# Substitutions in an antibody against a Pigmentiphaga OB-fold protein

The starting design is an antibody Fv whose heavy chain (HC) and light chain (LC) both contact the target, a Zn-ribbon domain-containing OB-fold protein from Pigmentiphaga, possibly one domain of it. All structures and binding outcomes here are computed, not measured.

Target: MKYLAPDPHGIAAEHWRAAAEGRLALPYCMACAAFHWPPRAACPRCGGRPGWRDAGGEGRLAAWSVVRRPVHPALRDEAPYAVGLVELDEGVRLFTHVAAADPGALRAGMRLRCEMRATLDPAIHVPVFIVEGS

Starting design: VH: QVQLQESGPGLVKPSETLSLTCAVSGYSISSLYLWGWIRQPPGKGLEWIGSIDENEDTYYNPSLKSRVTISVDTSKNQFSLKLSSVTAADTAVYYCAGDSTRRLDFDNWGQGTLVTVSS VL: QSVLTQPPSVSAAPGQKVTISCSGSSSNSGGQRVSWYQQLPGTAPKLLIYDNKKRPSGIPDRFSGSKSGTSATLGITGLQTGDEADYYCGTVEPGQVYVFGGGTKLEIK

In silico complex, binder last:
Amino acid sequence: MKYLAPDPHGIAAEHWRAAAEGRLALPYCMACAAFHWPPRAACPRCGGRPGWRDAGGEGRLAAWSVVRRPVHPALRDEAPYAVGLVELDEGVRLFTHVAAADPGALRAGMRLRCEMRATLDPAIHVPVFIVEGS
Amino acid sequence: QVQLQESGPGLVKPSETLSLTCAVSGYSISSLYLWGWIRQPPGKGLEWIGSIDENEDTYYNPSLKSRVTISVDTSKNQFSLKLSSVTAADTAVYYCAGDSTRRLDFDNWGQGTLVTVSS
Amino acid sequence: QSVLTQPPSVSAAPGQKVTISCSGSSSNSGGQRVSWYQQLPGTAPKLLIYDNKKRPSGIPDRFSGSKSGTSATLGITGLQTGDEADYYCGTVEPGQVYVFGGGTKLEIK
């Protein structure tokens, strides 16, 4: 599967830097002892200054969509493929890539594990969630 | 490889302040994420004392909070513990430890130093 | 403050397997992650398992971890005499409070 490179700059830069090292870095509020997403200047729960910590990369499939007619020419031959809303065990939801041998077999609640995969720019990696046990 | 080493007096009198320093080598302390002090009374389990993060914010065990100060000196690549008003119950092996990987766990530990509180 | 409960001791023969439990309170919120530490006699603790089940570099795969709800388990297979140690679970709670379990002494008979 081919992956498009995100813009690795801006408020999410630490997320992409860590992904290139195989780590799922997410914003973390020390006062709440909790992760959040997306990155923000202030913790959405308490208003404190967030930092960055590594999440474990495991969760469940909450929702998904199967892309059958991709708009981007580089992905034309990759269809069908899935994107999904992943609920991490840390209580954070990510909209990201879901890799499955059969996207039509995806079901809510499936256990997922994060893997970092190179994009079309080999210096840039993205989180891809894989059905555990597959 | 990150290495940590505790130093300080091994004997402290009751009511005085226990003061320890952790020297960090192989890595800059300013590029690390969380540094902590953990103690273990002889024959007993581990007790987290407190931590300091990369922003110099401190977090303390509520049972010890009124007596604990943790600080960092980035120019010396060191962080320290002060525990005031000690009693015999504070006799323990004191460890410094660090989270060098941002996983919120202690992946590097010093060798430990025994501090005895006795008159 | 939460309590992490571990059995005080477990024992097994060389080559066998053992599990060590770590049970937390029902006040777990936000997806609490469990770490395990090994403390060999006379030494400092060493990180054995992080993120519930992941092994740091250099930790053999006969050490495994799992978590279900507020309960976590350390598994050790192919027991060796060098595995005789104290094992601690640990976790982080709101306010960045770190909590260790009471520890489990593993005896190899």

Numbering runs sequentially along each chain, not by an antibody scheme. Binder residues are marked HC or LC; unmarked residues belong to the target.

HC Glu54 and HC Asp57 form salt bridges with target Arg53 and Arg49, respectively, while HC CDR3 lies against Tyr28, Trp52 and Arg53. LC CDR1 and CDR2 face acidic residues, including Glu90 and Glu58, and LC CDR3 meets Met30 and Ala31. Each variant is built on and compared with the current lead, initially this design.

## LC CDR1 and HC CDR3

The first variant is LC Arg33Gln + LC Pro94Ile. LC Arg33, in CDR1, lies against target Phe35, pairs with Glu90 and hydrogen-bonds to the Asp54 backbone; LC Pro94, in CDR3, grazes Ala31, Cys32 and Ala33. Engineered into the current lead, the pair is predicted to loosen binding greatly, and no reliable pose emerges. Glutamine cannot replace the salt bridge, though losing proline may also unsettle CDR3.

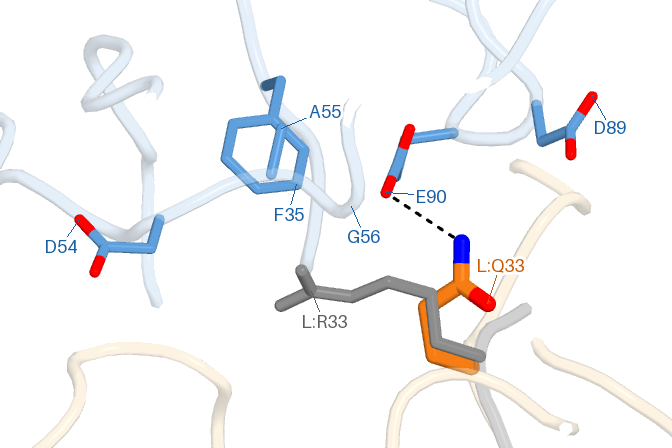
LC Arg33Gln near target Phe35, Asp54 and Glu90, with the old side chain gray, the new one orange and target residues blue. These views use one predicted model apiece and draw its polar contacts as dashes; the text follows the consensus of the predictions, so the two can differ.

HC Asp99Glu + LC Val97Arg changes a residue in each CDR3, neither in steady contact with the target. Once these are made, the binder is expected to grip more tightly, and the variant becomes the current lead. HC Glu99 packs against target Arg53 and forms a salt bridge, while LC Arg97 makes no steady contact. HC Arg102 lets go of Trp52, and LC Asp51 now sits near the like-charged Glu90. Glutamate's extra reach probably explains the gain, though it is not tested alone.

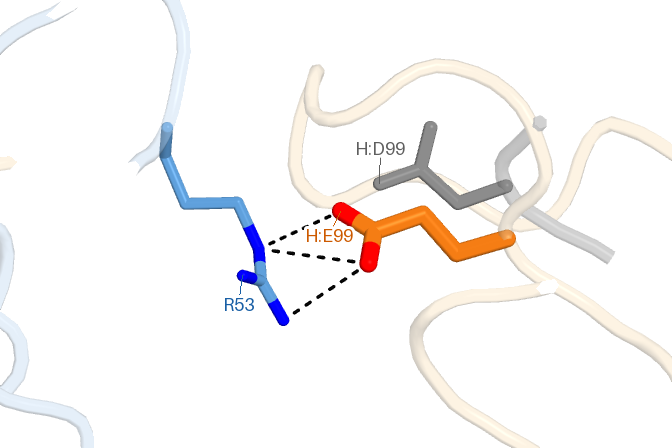
HC Asp99Glu beside target Arg53.

HC Leu104Asp replaces a CDR3 leucine resting against target Tyr28 and Arg53. Predicted binding is weaker. The aspartate pairs with Arg53, but the Tyr28 packing disappears, as do the HC Glu54 bridge to Arg53 and the LC Gln96 hydrogen bond to Tyr28. The new charge seems to displace an existing partner while giving up nonpolar contact.

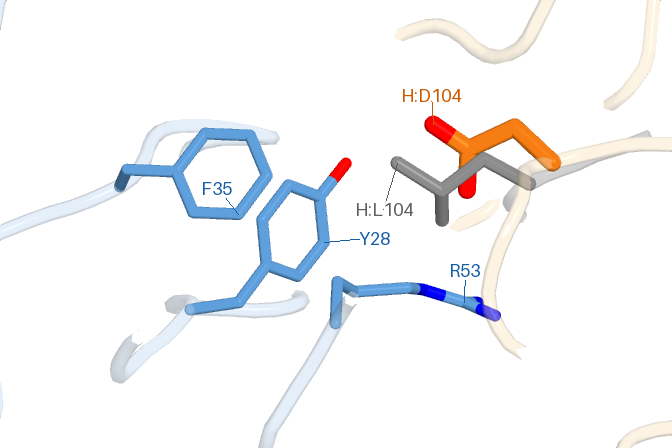
HC Leu104Asp among target Tyr28, Phe35 and Arg53.

HC Leu104Thr puts a small, uncharged polar residue in the same spot between target Tyr28 and Arg53. Engineered into the current lead, it is predicted to loosen binding. Threonine still touches Tyr28 but misses Arg53, and LC Gln96 again loses its hydrogen bond to Tyr28. Leucine's size and hydrophobicity likely both matter.

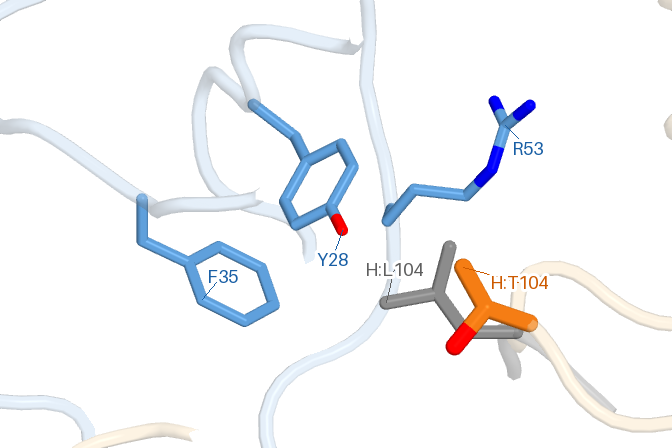
HC Leu104Thr with target Tyr28, Phe35 and Arg53.

HC Tyr59Leu + HC Leu104Pro + LC Asp51Glu alters that leucine again, along with the HC CDR2 tyrosine on target Met30 and the LC CDR2 aspartate near Glu90. With these in place, the binder is expected to grip far more loosely, and its placement is uncertain. Proline may distort HC CDR3, and glutamate keeps a negative charge on the side facing Glu90, but the effects cannot be separated.

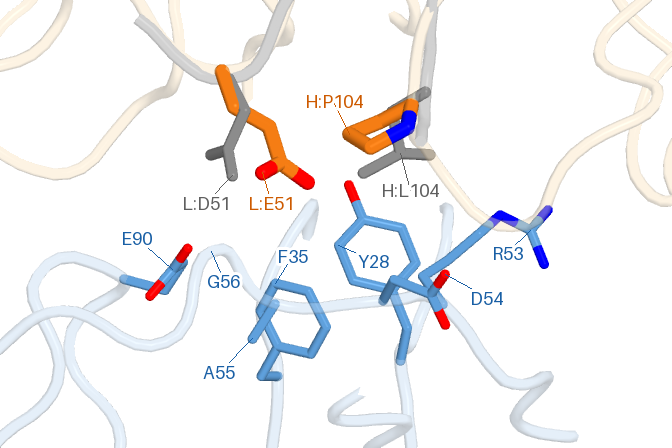
HC Leu104Pro and LC Asp51Glu near target Tyr28, Phe35, Arg53 and Glu90.

## Around target Met30 and Arg53

HC Asp57Thr + HC Tyr59Leu changes CDR2 where the aspartate pairs with target Arg49 and the tyrosine covers Met30. Modelled binding is weaker. HC Leu59 still meets Met30, but HC Thr57 has no steady partner, and the LC Gln96 bond to Tyr28 goes. HC Asn55 gains hydrogen bonds to Arg49 and the Pro50 backbone, apparently too little to offset the lost salt bridge or the smaller side chain on Met30.

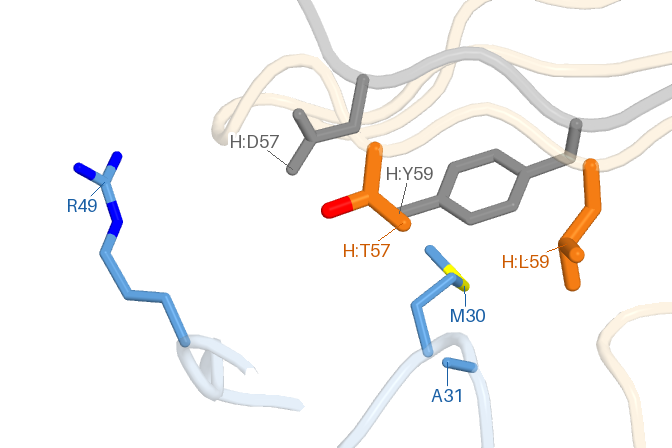
HC Asp57Thr and HC Tyr59Leu beside target Met30, Ala31 and Arg49.

LC Gly30Arg + LC Gln96Met combines a CDR1 glycine lacking steady contact with a CDR3 glutamine that packs on target Met30 and hydrogen-bonds to its backbone and to Tyr28. Introduced together, they are predicted to preserve binding, and the current lead stays. LC Met96 keeps the packing without the hydrogen bonds, LC Arg30 finds no steady partner, and HC Arg102 gains packing on Asp54. Those hydrogen bonds may be dispensable, or their loss may be offset.

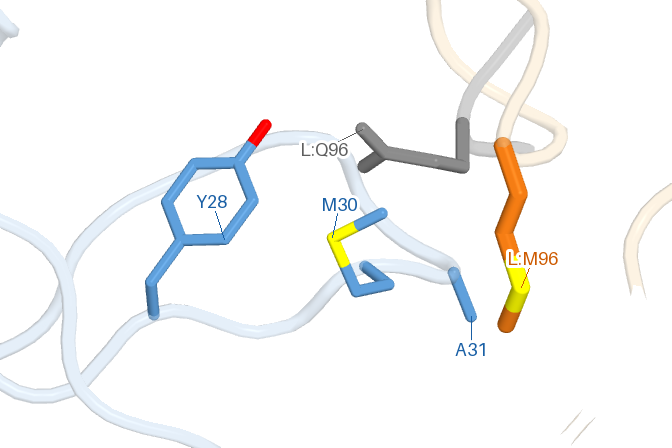
LC Gln96Met near target Tyr28, Met30 and Ala31.

HC Tyr33Gly + HC Asp53Leu replaces a CDR1 residue lightly touching target Arg53 and a CDR2 residue lightly touching Met30. After this change, the expected grip is far looser, with no dependable pose. Such faint contacts do not explain the drop; the original residues may support the shape of their loops.

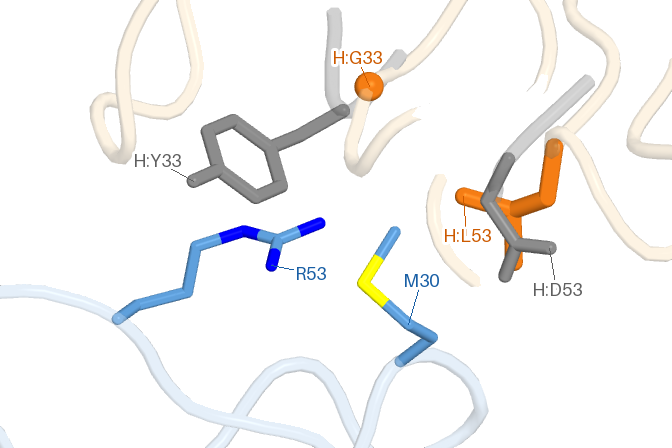
HC Tyr33Gly and HC Asp53Leu with target Met30 and Arg53.

HC Arg102Leu + LC Gln96Glu revisits the glutamine at target Tyr28 and Met30 and replaces a CDR3 arginine. That arginine pairs with Glu14, packs on Arg53 and shares a backbone hydrogen bond with Asp54, although it lies near the like-charged Arg17 and Arg23. Predicted binding is much weaker, and the complex cannot be modelled reliably. Losing arginine's reach and charge may outweigh any relief from repulsion, or the glutamate may be costly beside nonpolar Met30.

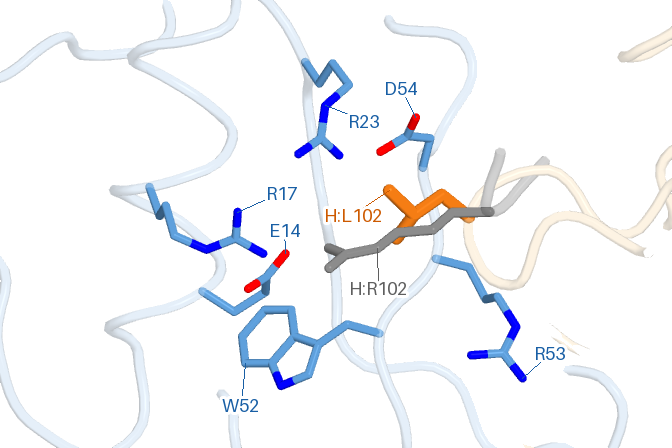
HC Arg102Leu among target Glu14, Arg17, Arg23, Arg53 and Asp54.

## The CDR loops from target Glu90 to Tyr28

HC Glu56Arg + HC Ser100Thr + LC Gly31Tyr changes positions in HC CDR2, HC CDR3 and LC CDR1, none with a steady target contact. Engineered into the current lead, the set is predicted to tighten binding, and all three are carried forward. Only LC Tyr31 engages, lying against target Asp89 and Glu90. Elsewhere, HC Asn55 bonds to the Pro50 backbone and LC Pro94 packs on Ala33, while LC Gln96 loses its bond to Tyr28. A ring covering more of the acidic loop is a plausible, unisolated cause.

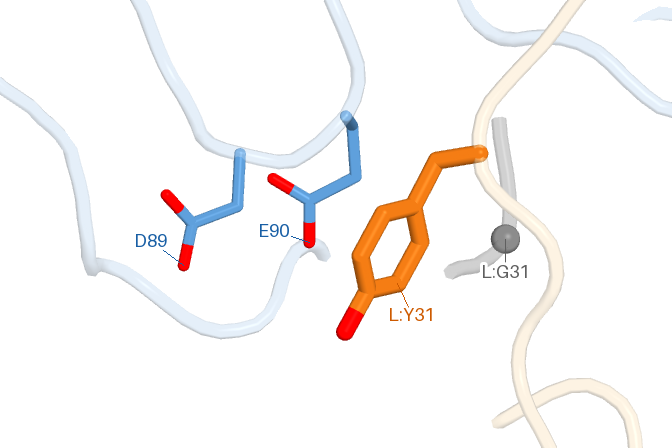
LC Gly31Tyr beside target Asp89 and Glu90.

HC Tyr59Lys + HC Arg102Leu + LC Ser29Phe replaces the tyrosine on target Met30, the arginine contacting Glu14, Arg53 and Asp54, and a CDR1 serine with no steady contact. Once these are made, the binder is expected to hold far more loosely, without a trustworthy pose. Both variants containing HC Arg102Leu behave this way, which implicates it, though lysine may also suit Met30 poorly.

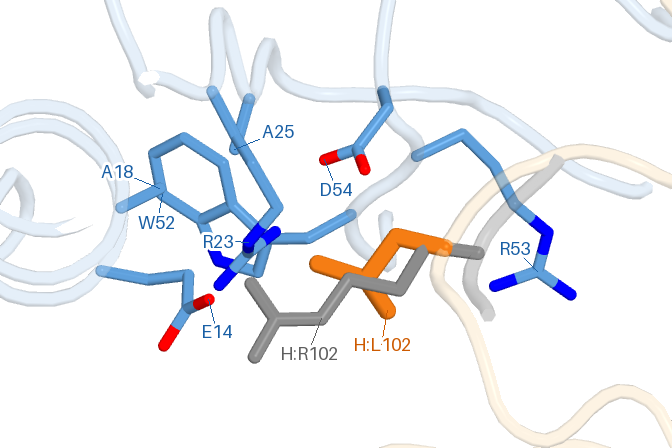
HC Arg102Leu near target Glu14, Arg23, Arg53 and Asp54.

HC Leu104Glu + LC Gly95Phe alters the leucine, now against target Tyr28, Phe35 and Arg53, and a CDR3 glycine whose backbone hydrogen-bonds to that of Ala31. Computed binding is much weaker. HC Glu104 packs on and hydrogen-bonds to Tyr28 but misses Phe35 and Arg53. LC Phe95 rests on Ala31 and bonds to the Met30 backbone instead, while HC Tyr59 loses Met30. A charge in an aromatic pocket and added bulk in a close-fitting loop may both contribute.

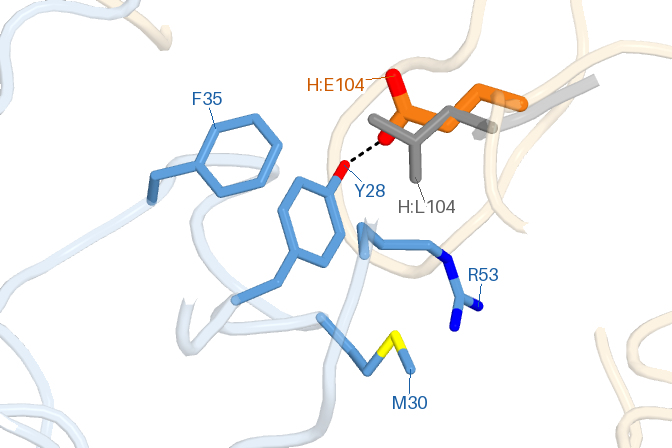
HC Leu104Glu among target Tyr28, Met30, Phe35 and Arg53.

HC Asp53Ile + LC Tyr31Thr + LC Arg33Lys changes the aspartate grazing target Met30, the tyrosine on Asp89 and Glu90, and the arginine contacting Phe35 and the Asp54 backbone. Built into the current lead, the combination is predicted to loosen binding sharply and yields no credible pose. Lysine keeps the charge but lacks arginine's flat, hydrogen-bonding head, threonine covers less than tyrosine, and isoleucine may disturb HC CDR2. Any of these could be responsible.

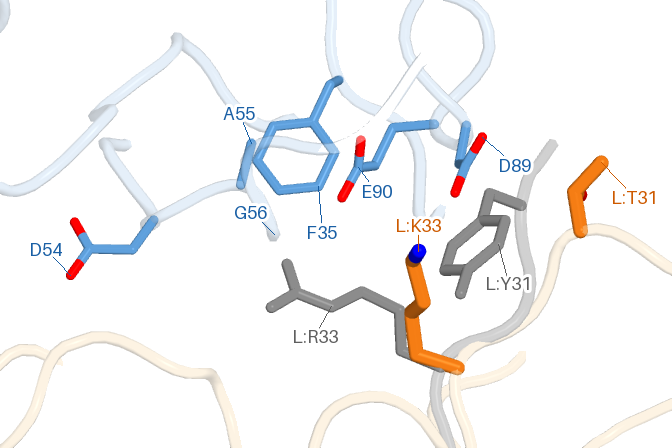
LC Arg33Lys and LC Tyr31Thr, laid onto the current lead's pose, near target Phe35, Asp54, Asp89 and Glu90.

## The rim of the interface

HC Ile29Val + LC Glu93Met involves a CDR1 isoleucine without steady target contact and a CDR3 glutamate that brushes Ala33. With both made, the binder is expected to grip more tightly, and this becomes the current lead. HC Val29 remains out of contact, and LC Met93 just reaches Met30 and Ala33. The contacts explain little, though removing a charge beside this nonpolar patch may help.

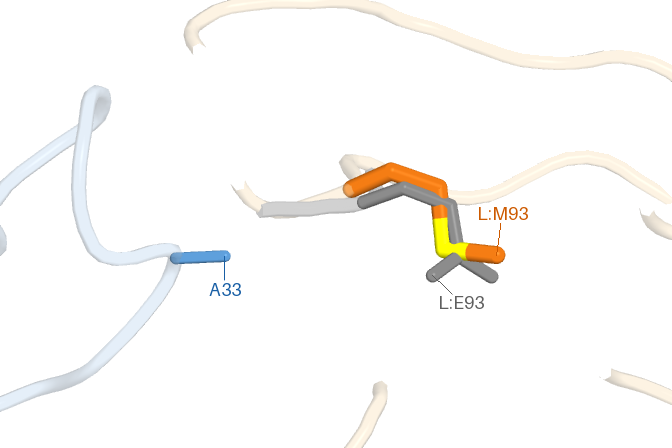
LC Glu93Met beside target Ala33.

LC Gly30Arg now comes alone, at a CDR1 glycine that still has no steady contact. Predicted binding is stronger, and the substitution is kept. LC Arg30 only skims target Asp89, which LC Tyr31 no longer packs against; LC Arg33 gains packing on Glu90, and HC Arg103 on Asp54. Positive charge near the acidic loop, or a shift in fit, may be the reason. Its earlier neutral showing came with LC Gln96Met and in a different lead.

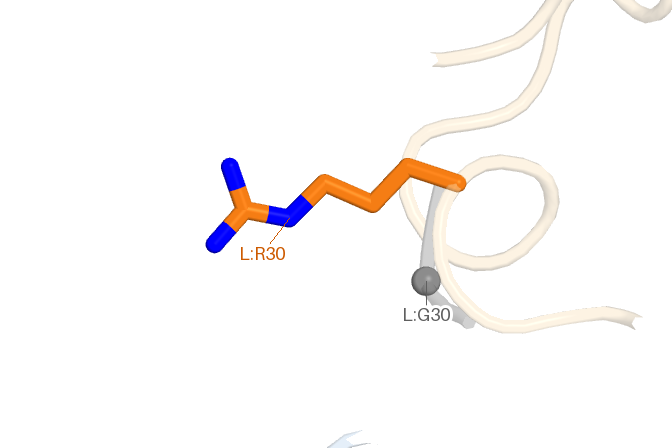
LC Gly30Arg, with the old binder laid onto the new pose and no target residue close enough to draw.

## The assembled interface

This lead is the best design overall, with a confidently modelled interface and predicted binding far stronger than at the start. It carries HC Ile29Val + Glu56Arg + Asp99Glu + Ser100Thr and LC Gly30Arg + Gly31Tyr + Glu93Met + Val97Arg.

Final design: VH: QVQLQESGPGLVKPSETLSLTCAVSGYSVSSLYLWGWIRQPPGKGLEWIGSIDENRDTYYNPSLKSRVTISVDTSKNQFSLKLSSVTAADTAVYYCAGETTRRLDFDNWGQGTLVTVSS VL: QSVLTQPPSVSAAPGQKVTISCSGSSSNSRYQRVSWYQQLPGTAPKLLIYDNKKRPSGIPDRFSGSKSGTSATLGITGLQTGDEADYYCGTVMPGQRYVFGGGTKLEIK

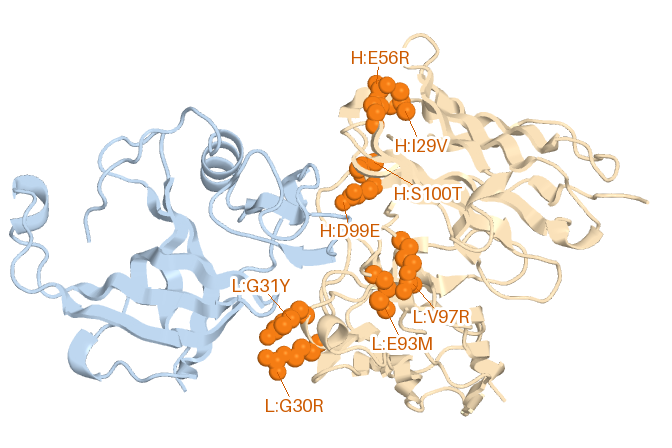
The whole final complex, with the target pale blue, the binder pale orange and side chains that differ from the start as orange spheres.

The predictions favor surrounding target Arg53 with glutamates at HC 54 and HC 99, while leucine at HC 104 packs between it and Tyr28. Around Asp54, Phe35 and Glu90, they favor arginine at LC 33 and HC 102, with tyrosine at LC 31 and arginine at LC 30 toward the acidic loop. The Met30 to Ala33 stretch appears to suit nonpolar neighbors, including HC Tyr59, LC Met93 and LC Pro94, with glycine at LC 95 allowing close backbone contact.

They disfavor short or acidic residues at HC 104, even when a salt bridge results. Variants that replace LC Arg33 or HC Arg102, put a hydrophobic residue at HC 53, or remove HC Tyr33 or HC Asp57 also fare poorly, though always alongside other substitutions. The predicted gains come from keeping these positions and changing residues that previously made little or no contact.